# Reading a nanobody interface, mutation by mutation

Our target is a bacterial calcium/calmodulin dependent protein kinase II association-domain protein: MKYDQEISALFDAWNEAIQSGDPDRVTALYAFNGILLPTVSNQVRHNHAEIRDYFVHFLAKKPKGTINESNIRVYNDIAINSGVYTFDFSPPDGEPFSVTGRFTYVYQWFGDHWLIIEHHSSMMPEK

Our starting binder is a nanobody: DVQLQASGGGSVQAGGSLRLSCVASQNVSRFTILGWYRQVPGSQRERVALIYAELSLYAGSVEGRFTISRDNAKNSIYLQMNNLKPEDSAVYYCRAVRGEEYWGQGTQVTVSS

The predicted pose of the binder on its target:
């Protein structure tokens, strides 16, 4: 049984959650002790309250993600997805725009589902 | 191997309701992700609803009108579709994921004005 499709589908769930407009839905995909290092904030997010705060702002821009590159590795109860994604934003008060970033998601298996324990997103550094 | 059998499609006037069912050959509690997708001919299959962990997530176009659920005792996944619109017309496919993904054969939903 290949896990690549299952781990890839976790991004799909995350992507639907950010498109819902409800920051609680995307926050629920992170473990209680999950760490988020977001692209456009200097603050590392260490718990659900801090992660939710980031997504309140992020979701206001109406993001939709697309995977450009994905590299999945599975080690027992840990799965890692690293690559490049592009977000298309449709803010109600501005022009649409896109941002491409590099990402790492680390998932841990909790007996019947995966949760994000680490998520790092950074901008592409080269112009 | 996993087999999914979708049913419950049909023709209905706008504003009506339908309930789709998907029976799995294995206990649905074993799957990490359960979902419903739809496809109009000539277009890509689009996600309608999914169950992940204890969350139910929906495409924006169906939020508030559709409800996904499961019944572990009947090995079944459901999509309750209320207040149907002509743009909801499509072939609906159930999906289950655990390691690999599995798809039902589809059930046609047609909503007339």
């Amino acid at each position: 049984m290949k896990y690549d499709q299952e781990i890839s589908a976790l991004f799909d769930a995350w992507n639907e959650a950010i498109q819902s407009g409800d920051p609680d839905r995307v926050t629920a995909l992170y473990a209680f002790n999950g760490i988020l290092l977001p692209t456009v904030s200097n603050q590392v997010r260490h718990n659900h309250a801090e992660i939710r705060d980031y997504f309140v702002h992020f979701l206001a821009k109406k993001p939709k993600g697309t995977i450009n590159e994905s590299n999945i590795r599975v080690y027992n109860d840990i799965a890692i997805n690293s690559g490049v994604y592009t977000f298309d934003f449709s803010p109600p008060d501005g022009e649409p725009f896109s941002v491409t970033g590099r990402f790492t998601y680390v998932y841990q298996w909790f007996g019947d589902h995966w949760l994000i324990i680490e998520h790092h997103s950074s901008m592409m550094p080269e112009k | 191997d996993v087999q999914l059998q979708a049913s419950g499609g049909g023709s209905v006037q706008a504003g009506g309701s339908l309930r789709l069912s998907c029976v799995a050959s294995q206990n649905v509690s074993r799957f990490t992700i359960l979902g419903w997708y739809r496809q109009v001919p000539g277009s890509q299959r689009e996600r309608v609803a999914l169950i992940y962990a204890e969350l139910s997530l929906y495409a924006g176009s169906v939020e508030g009108r559709f409800t996904i659920s499961r019944d572990n005792a009947k090995n079944s996944i459901y999509l309750q579709m209320n207040n149907l619109k002509p743009e909801d017309s499509a072939v609906y496919y159930c999906r289950a994921v655990r390691g690999e993904e599995y798809w039902g054969q589809g059930t046609q939903v047609t909503v007339s004005s």

The site is mostly helical. On the target, A9, L10, A13 and L29 form a nonpolar patch, bordered by acidic E6, D12 and E16, with W109 and W114 on nearby strands. The nanobody meets it with all three CDR loops and some framework. Numbering is sequential along each chain, rather than by an antibody scheme.

Every structure and outcome here is a prediction, with no experiment behind it. We compare each design with the parent sequence, meaning the best one so far.

## L57→M and A59→N

We begin in CDR2, with L57→M and A59→N. Binder L57 rests against target A13, A17 and R25, while A59 grazes target E16. The pair is a large predicted loss for binding. No reliable bound arrangement emerges. Flexible methionine may fit the surface less well than leucine, but we cannot separate the two mutations.

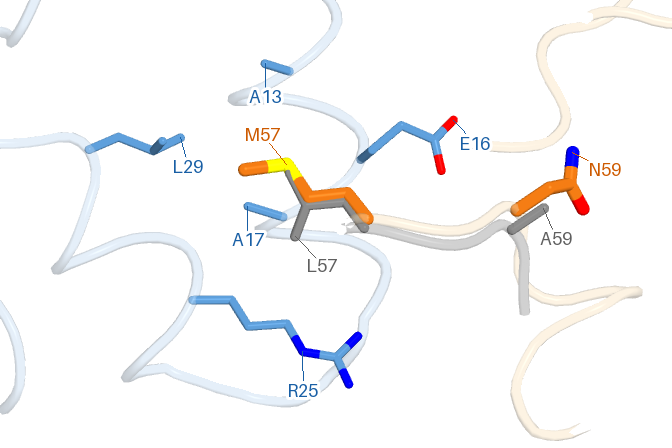
L57→M and A59→N, with old side chains gray, new ones orange, and target A13, E16, A17, R25 and L29 blue. Throughout, dashed lines are the polar contacts of just the one model drawn; the text goes by what most predictions agree on, which may be fewer bonds.

## Y52→T

Now take Y52→T. This CDR2 tyrosine lies against target L10, A13 and L29 and hydrogen-bonds to the backbone of target W114. Predicted binding, given threonine, drops sharply. The nanobody can no longer be placed with confidence. Threonine is probably too short to cover the patch or reach that backbone.

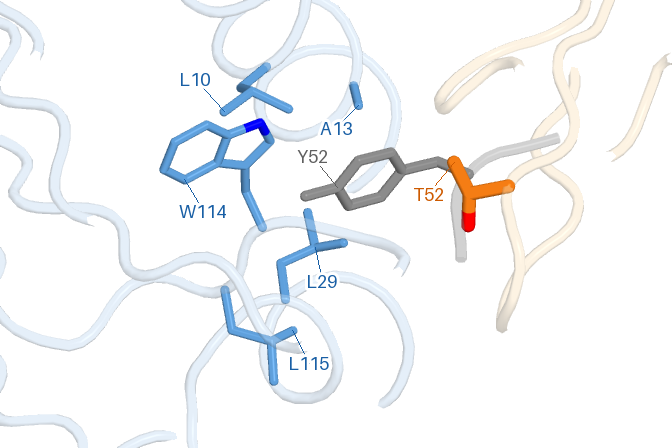
Y52→T laid onto the parent's pose, with target L10, A13, L29 and W114.

## Y52→F and A59→T

Suppose we keep the ring. Y52→F removes the hydroxyl that reaches target W114, and A59→T changes the residue skirting target E16. With both introduced, modelled affinity falls steeply, and the pose is uncertain. The missing hydrogen bond is a plausible cause, although position 59 could also be responsible.

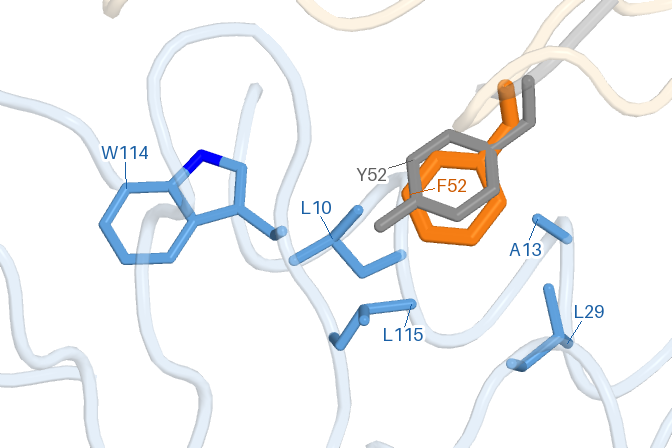
Y52→F with target L10, A13, L29 and W114.

## E100→L

Over in CDR3, E100→L replaces a glutamate that just brushes target K2 and Q5. The mutation is predicted to be binding-neutral, and the parent sequence stays. Leucine makes the same faint contact, suggesting that the charge contributes little.

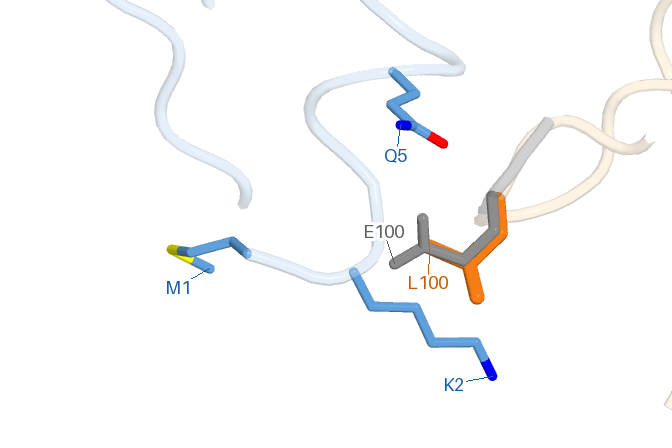
E100→L with target M1, K2 and Q5.

## R95→K and G99→W

Here R95→K comes with G99→W. Binder R95 lightly touches target A9 and D12, and the backbone of G99 hydrogen-bonds to target E6. Computed binding stays about level, so neither is kept.

The lysine has no lasting contact. The tryptophan retains the backbone bond and reaches target Y3, V74 and W114, while binder E100 gains a salt bridge to target K2. Those added contacts bring no evident net benefit.

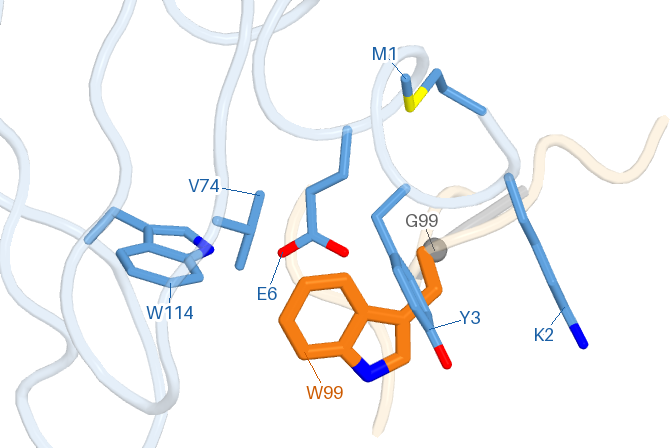
G99→W with target K2, Y3, E6, V74 and W114.

## R30→N

In CDR1, R30→N changes an arginine that has no steady partner on the target. With asparagine introduced, predicted affinity holds steady, and we keep the parent sequence. Asparagine finds no partner either, so this position probably lies outside the interface.

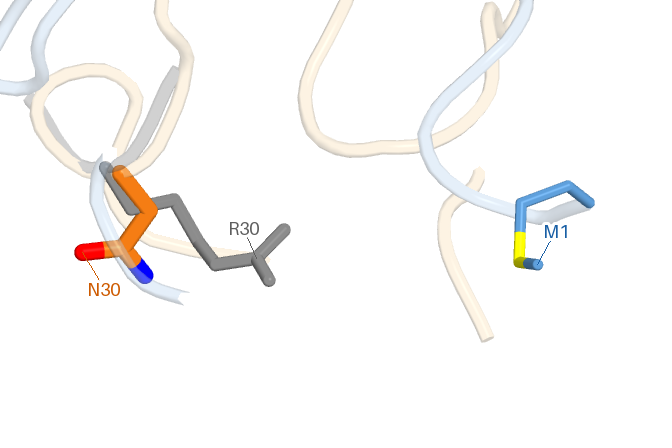
R30→N with target M1.

## E100→I

E100→I puts a beta-branched side chain where the binder's glutamate skims target K2 and Q5. It is computed to be binding-neutral and is left behind. Like leucine, isoleucine hardly engages them, as we might expect at the rim of an interface.

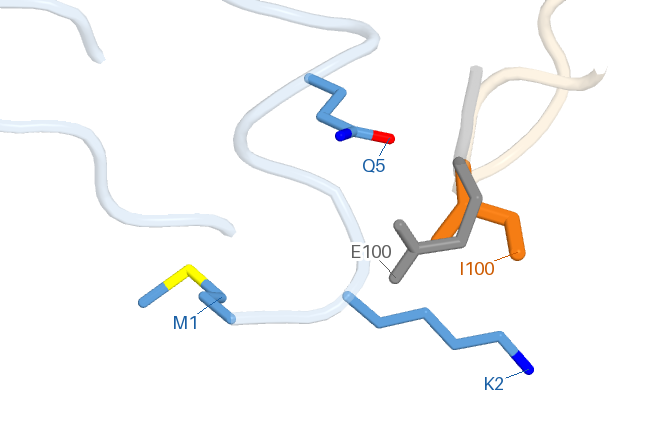
E100→I with target M1, K2 and Q5.

## Y52→R

What about Y52→R? A long hydrogen-bond donor replaces the tyrosine that spans target L10, A13 and L29 and bonds to W114. Modelled binding drops a long way, and no dependable pose remains. Arginine likely suffers from bringing a charge onto nonpolar surface while giving up the ring.

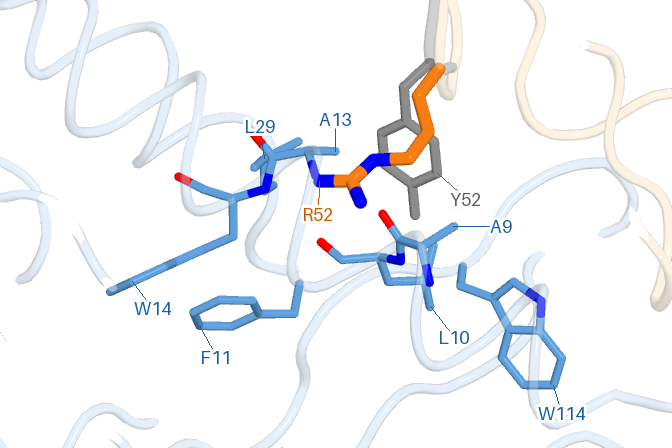
Y52→R laid onto the parent's pose, with target L10, A13, L29 and W114.

## I33→T and L55→T

Next come I33→T and L55→T. I33 in CDR1 sits against target A9, and L55 in CDR2 against target A28 and L29. With the threonines introduced, expected affinity falls heavily. We have no trustworthy pose to inspect. Polar hydroxyls may suit these greasy contacts poorly, but either mutation could account for the loss.

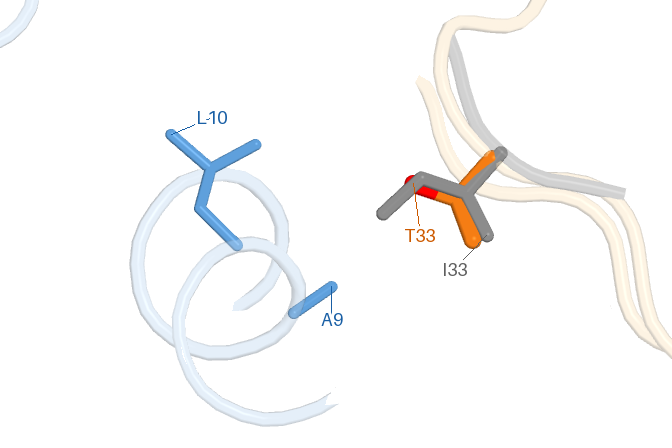
I33→T with target A9 and L10.

## I33→V

Our parent sequence is still the starting one, and I33→V trims one carbon from the side chain facing target A9. This is a predicted gain for binding, and we carry it forward. Valine touches the same alanine, so the contacts alone don't explain it. Perhaps the smaller nonpolar group sits more comfortably against the helix.

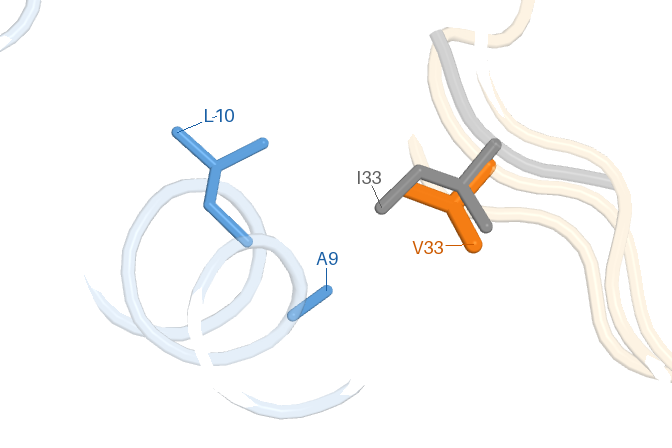
I33→V with target A9 and L10.

## G99→W

Now we see G99→W by itself, replacing the glycine whose backbone bonds to target E6. Predicted binding stays about level, and glycine remains. Tryptophan lies against target Y3, E6, V74 and W114, but the backbone-to-backbone bond with E6 goes, as does the bond from binder E101 to target Q5. New packing and lost hydrogen bonding may roughly cancel.

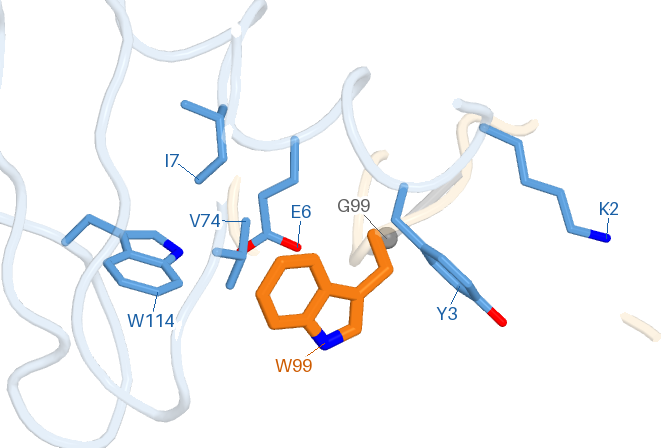
G99→W with target Y3, E6, V74 and W114.

## V97→I and G99→R

V97→I and G99→R both alter CDR3 residues that meet target E6, valine through packing and glycine through its backbone. With the pair introduced, computed affinity rises, giving us a new parent sequence.

I97 stays against target E6. R99 keeps a backbone bond there, lies along target K2 and Y3, and hydrogen-bonds to Y3. There are apparent costs: its positive charge is near that of K2, binder R95 loses a salt bridge to target D12, and binder E101 loses its bond to target Q5. The new contacts may outweigh these, though neither mutation can claim the credit alone.

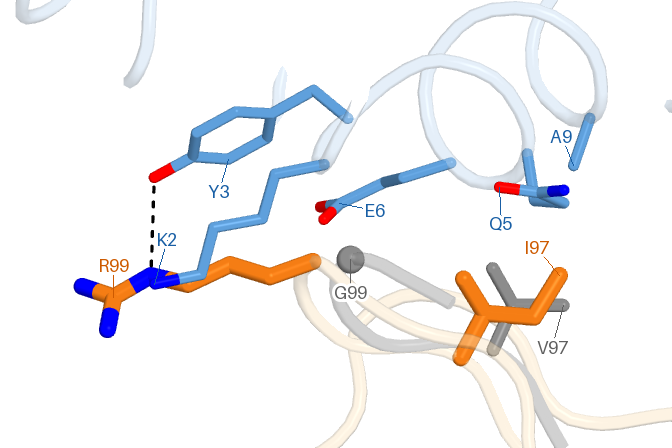
V97→I and G99→R with target K2, Y3, Q5, E6 and A9.

## T32→V

T32→V swaps a hydroxyl for a methyl in CDR1, where threonine hydrogen-bonds to target E6 and touches target W109. The swap is modelled as binding-neutral and is not adopted. Valine contacts both residues without the bond, so shape may matter more than polarity here.

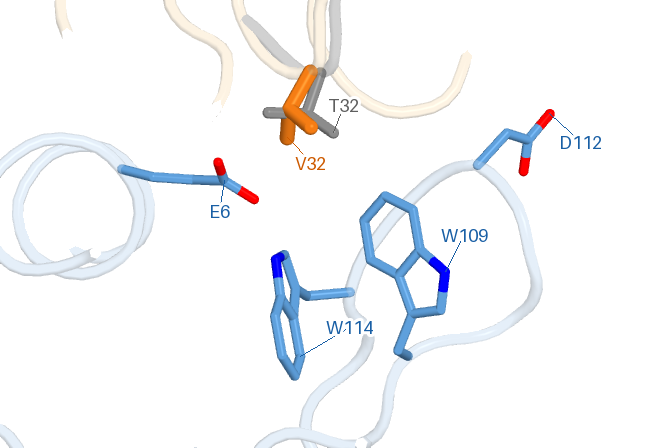
T32→V with target E6, W109, D112 and W114.

## Y58→H

Consider Y58→H, at a CDR2 tyrosine with only a glancing contact to target E16. Predicted binding rises, and histidine joins the parent sequence. Its contact is just as faint, while binder T32 loses touch with target W109 and binder L55 with target A28. The contacts do not explain this gain.

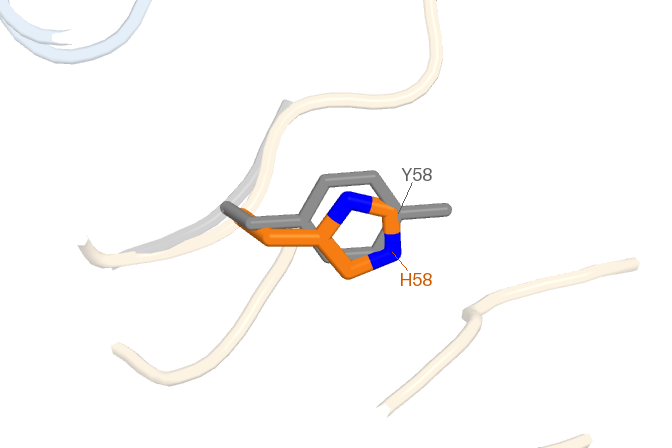
Y58→H, with no target residue near enough to draw.

## V33→I

V33→I restores the binder's original side chain where valine meets target A9. With isoleucine back, modelled affinity falls, so valine stays. The A9 contact persists and binder T32 regains target W109, but binder R95 loses a hydrogen bond to target Q5. Both directions of this swap agree, suggesting that the space suits the smaller residue.

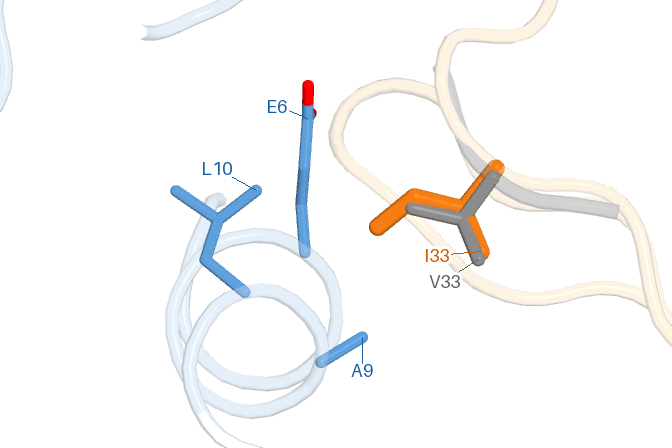
V33→I with target E6, A9 and L10.

## L55→Y and R99→W

L55→Y and R99→W bring in aromatic rings. Binder L55 touches target L29, and R99 engages target K2, Y3 and E6. Together they are a large predicted loss for binding, and both are discarded.

Y55 meets target A28 instead of L29. W99 touches target Y3 and W114 and keeps the backbone bond to E6, but gives up the K2 contact and the Y3 hydrogen bond. Tryptophan was tolerated in place of glycine, which casts suspicion on Y55, yet losing arginine could matter too.

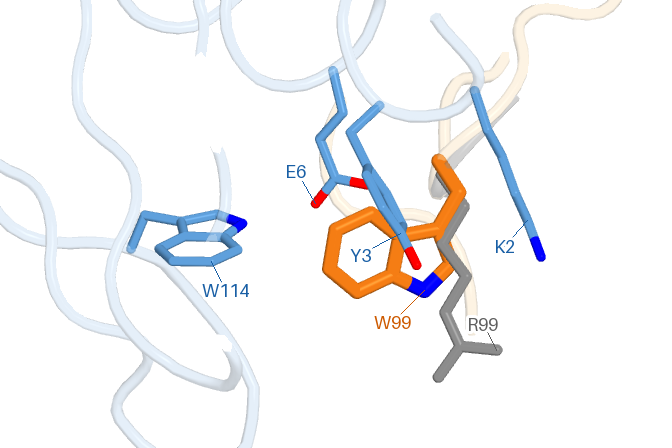
R99→W with target K2, Y3, E6 and W114.

## R98→Q

R98→Q neutralizes a CDR3 arginine that forms a salt bridge with target E6 and leans on target W109. Computed binding drops steeply, and arginine stays. Glutamine scarcely reaches E6. Binder R95 and R99 also lose contacts, although CDR2 gains some. Arginine probably supplies both the charge for the glutamate and the length to reach the tryptophan.

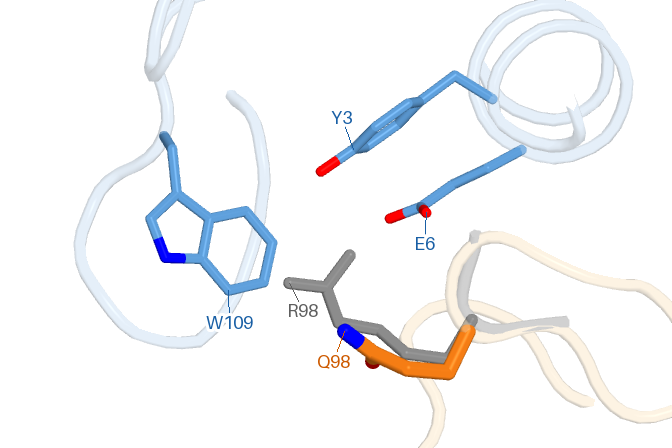
R98→Q with target Y3, E6 and W109.

## Y52→L and A53→Y

Y52→L with A53→Y moves the tyrosine one place along CDR2. In the parent sequence, Y52 touches target L10, A13, L29 and H113 and bonds to the W114 backbone, while A53 touches target H113. With this shift, predicted affinity falls a long way, and the design is set aside.

Y53 keeps the H113 contact and takes over the hydrogen bond, but L52 covers only target L10 and A13. Supplying the bond from next door is apparently not enough.

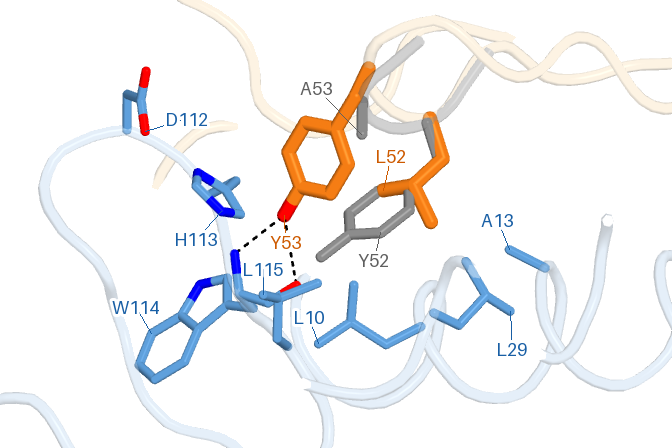
Y52→L and A53→Y with target L10, A13, L29, H113 and W114.

## T32→V with H58 in place

We return to T32→V, now that the threonine touches and hydrogen-bonds to target E6 without reaching target W109. It is again predicted to be binding-neutral, and threonine stays. Valine keeps the E6 contact and picks up W109, possibly offsetting the lost bond.

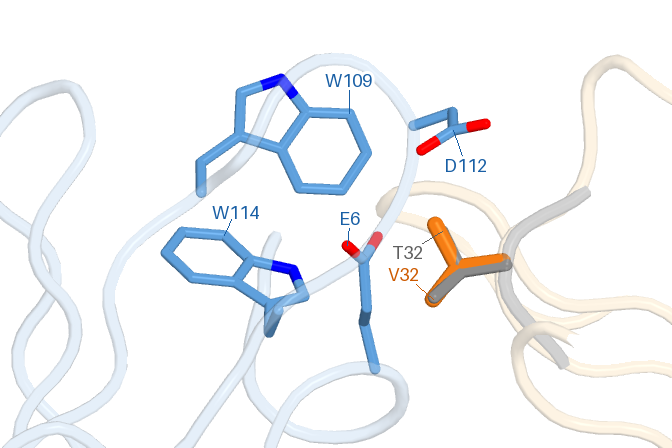
T32→V with target E6, W109, D112 and W114.

## What this target asks of a binder

The best design carries I33→V, Y58→H, V97→I and G99→R. It is predicted to bind far better than the start, with a confidently modelled interface.

Here is its sequence: DVQLQASGGGSVQAGGSLRLSCVASQNVSRFTVLGWYRQVPGSQRERVALIYAELSLHAGSVEGRFTISRDNAKNSIYLQMNNLKPEDSAVYYCRAIRREEYWGQGTQVTVSS

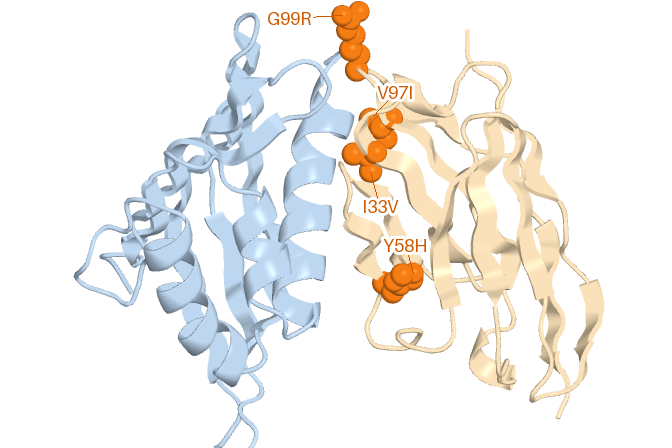
The whole complex, with the target pale blue, the binder pale orange, and the side chains changed from the start as orange spheres.

So what do the predictions favor? Above all, they favor tyrosine at binder position 52, covering the target's nonpolar patch while bonding to the W114 backbone, and arginine at 98, engaging target E6 and W109. At 33, facing target A9, they prefer valine to isoleucine. They favor I97 and R99 as a pair, and H58 for reasons we cannot see.

The binder's leucines at 55 and 57 look worth keeping, though each was changed only alongside another mutation. Framework R47 forms salt bridges with target D12 and E16, but was never varied. Binder positions 30, 32 and 100 tolerate the mutations we have seen.

The predictions argue against replacing or shifting Y52, shortening and neutralizing R98, and counting on a tryptophan at 99 to help simply because it touches more of the target.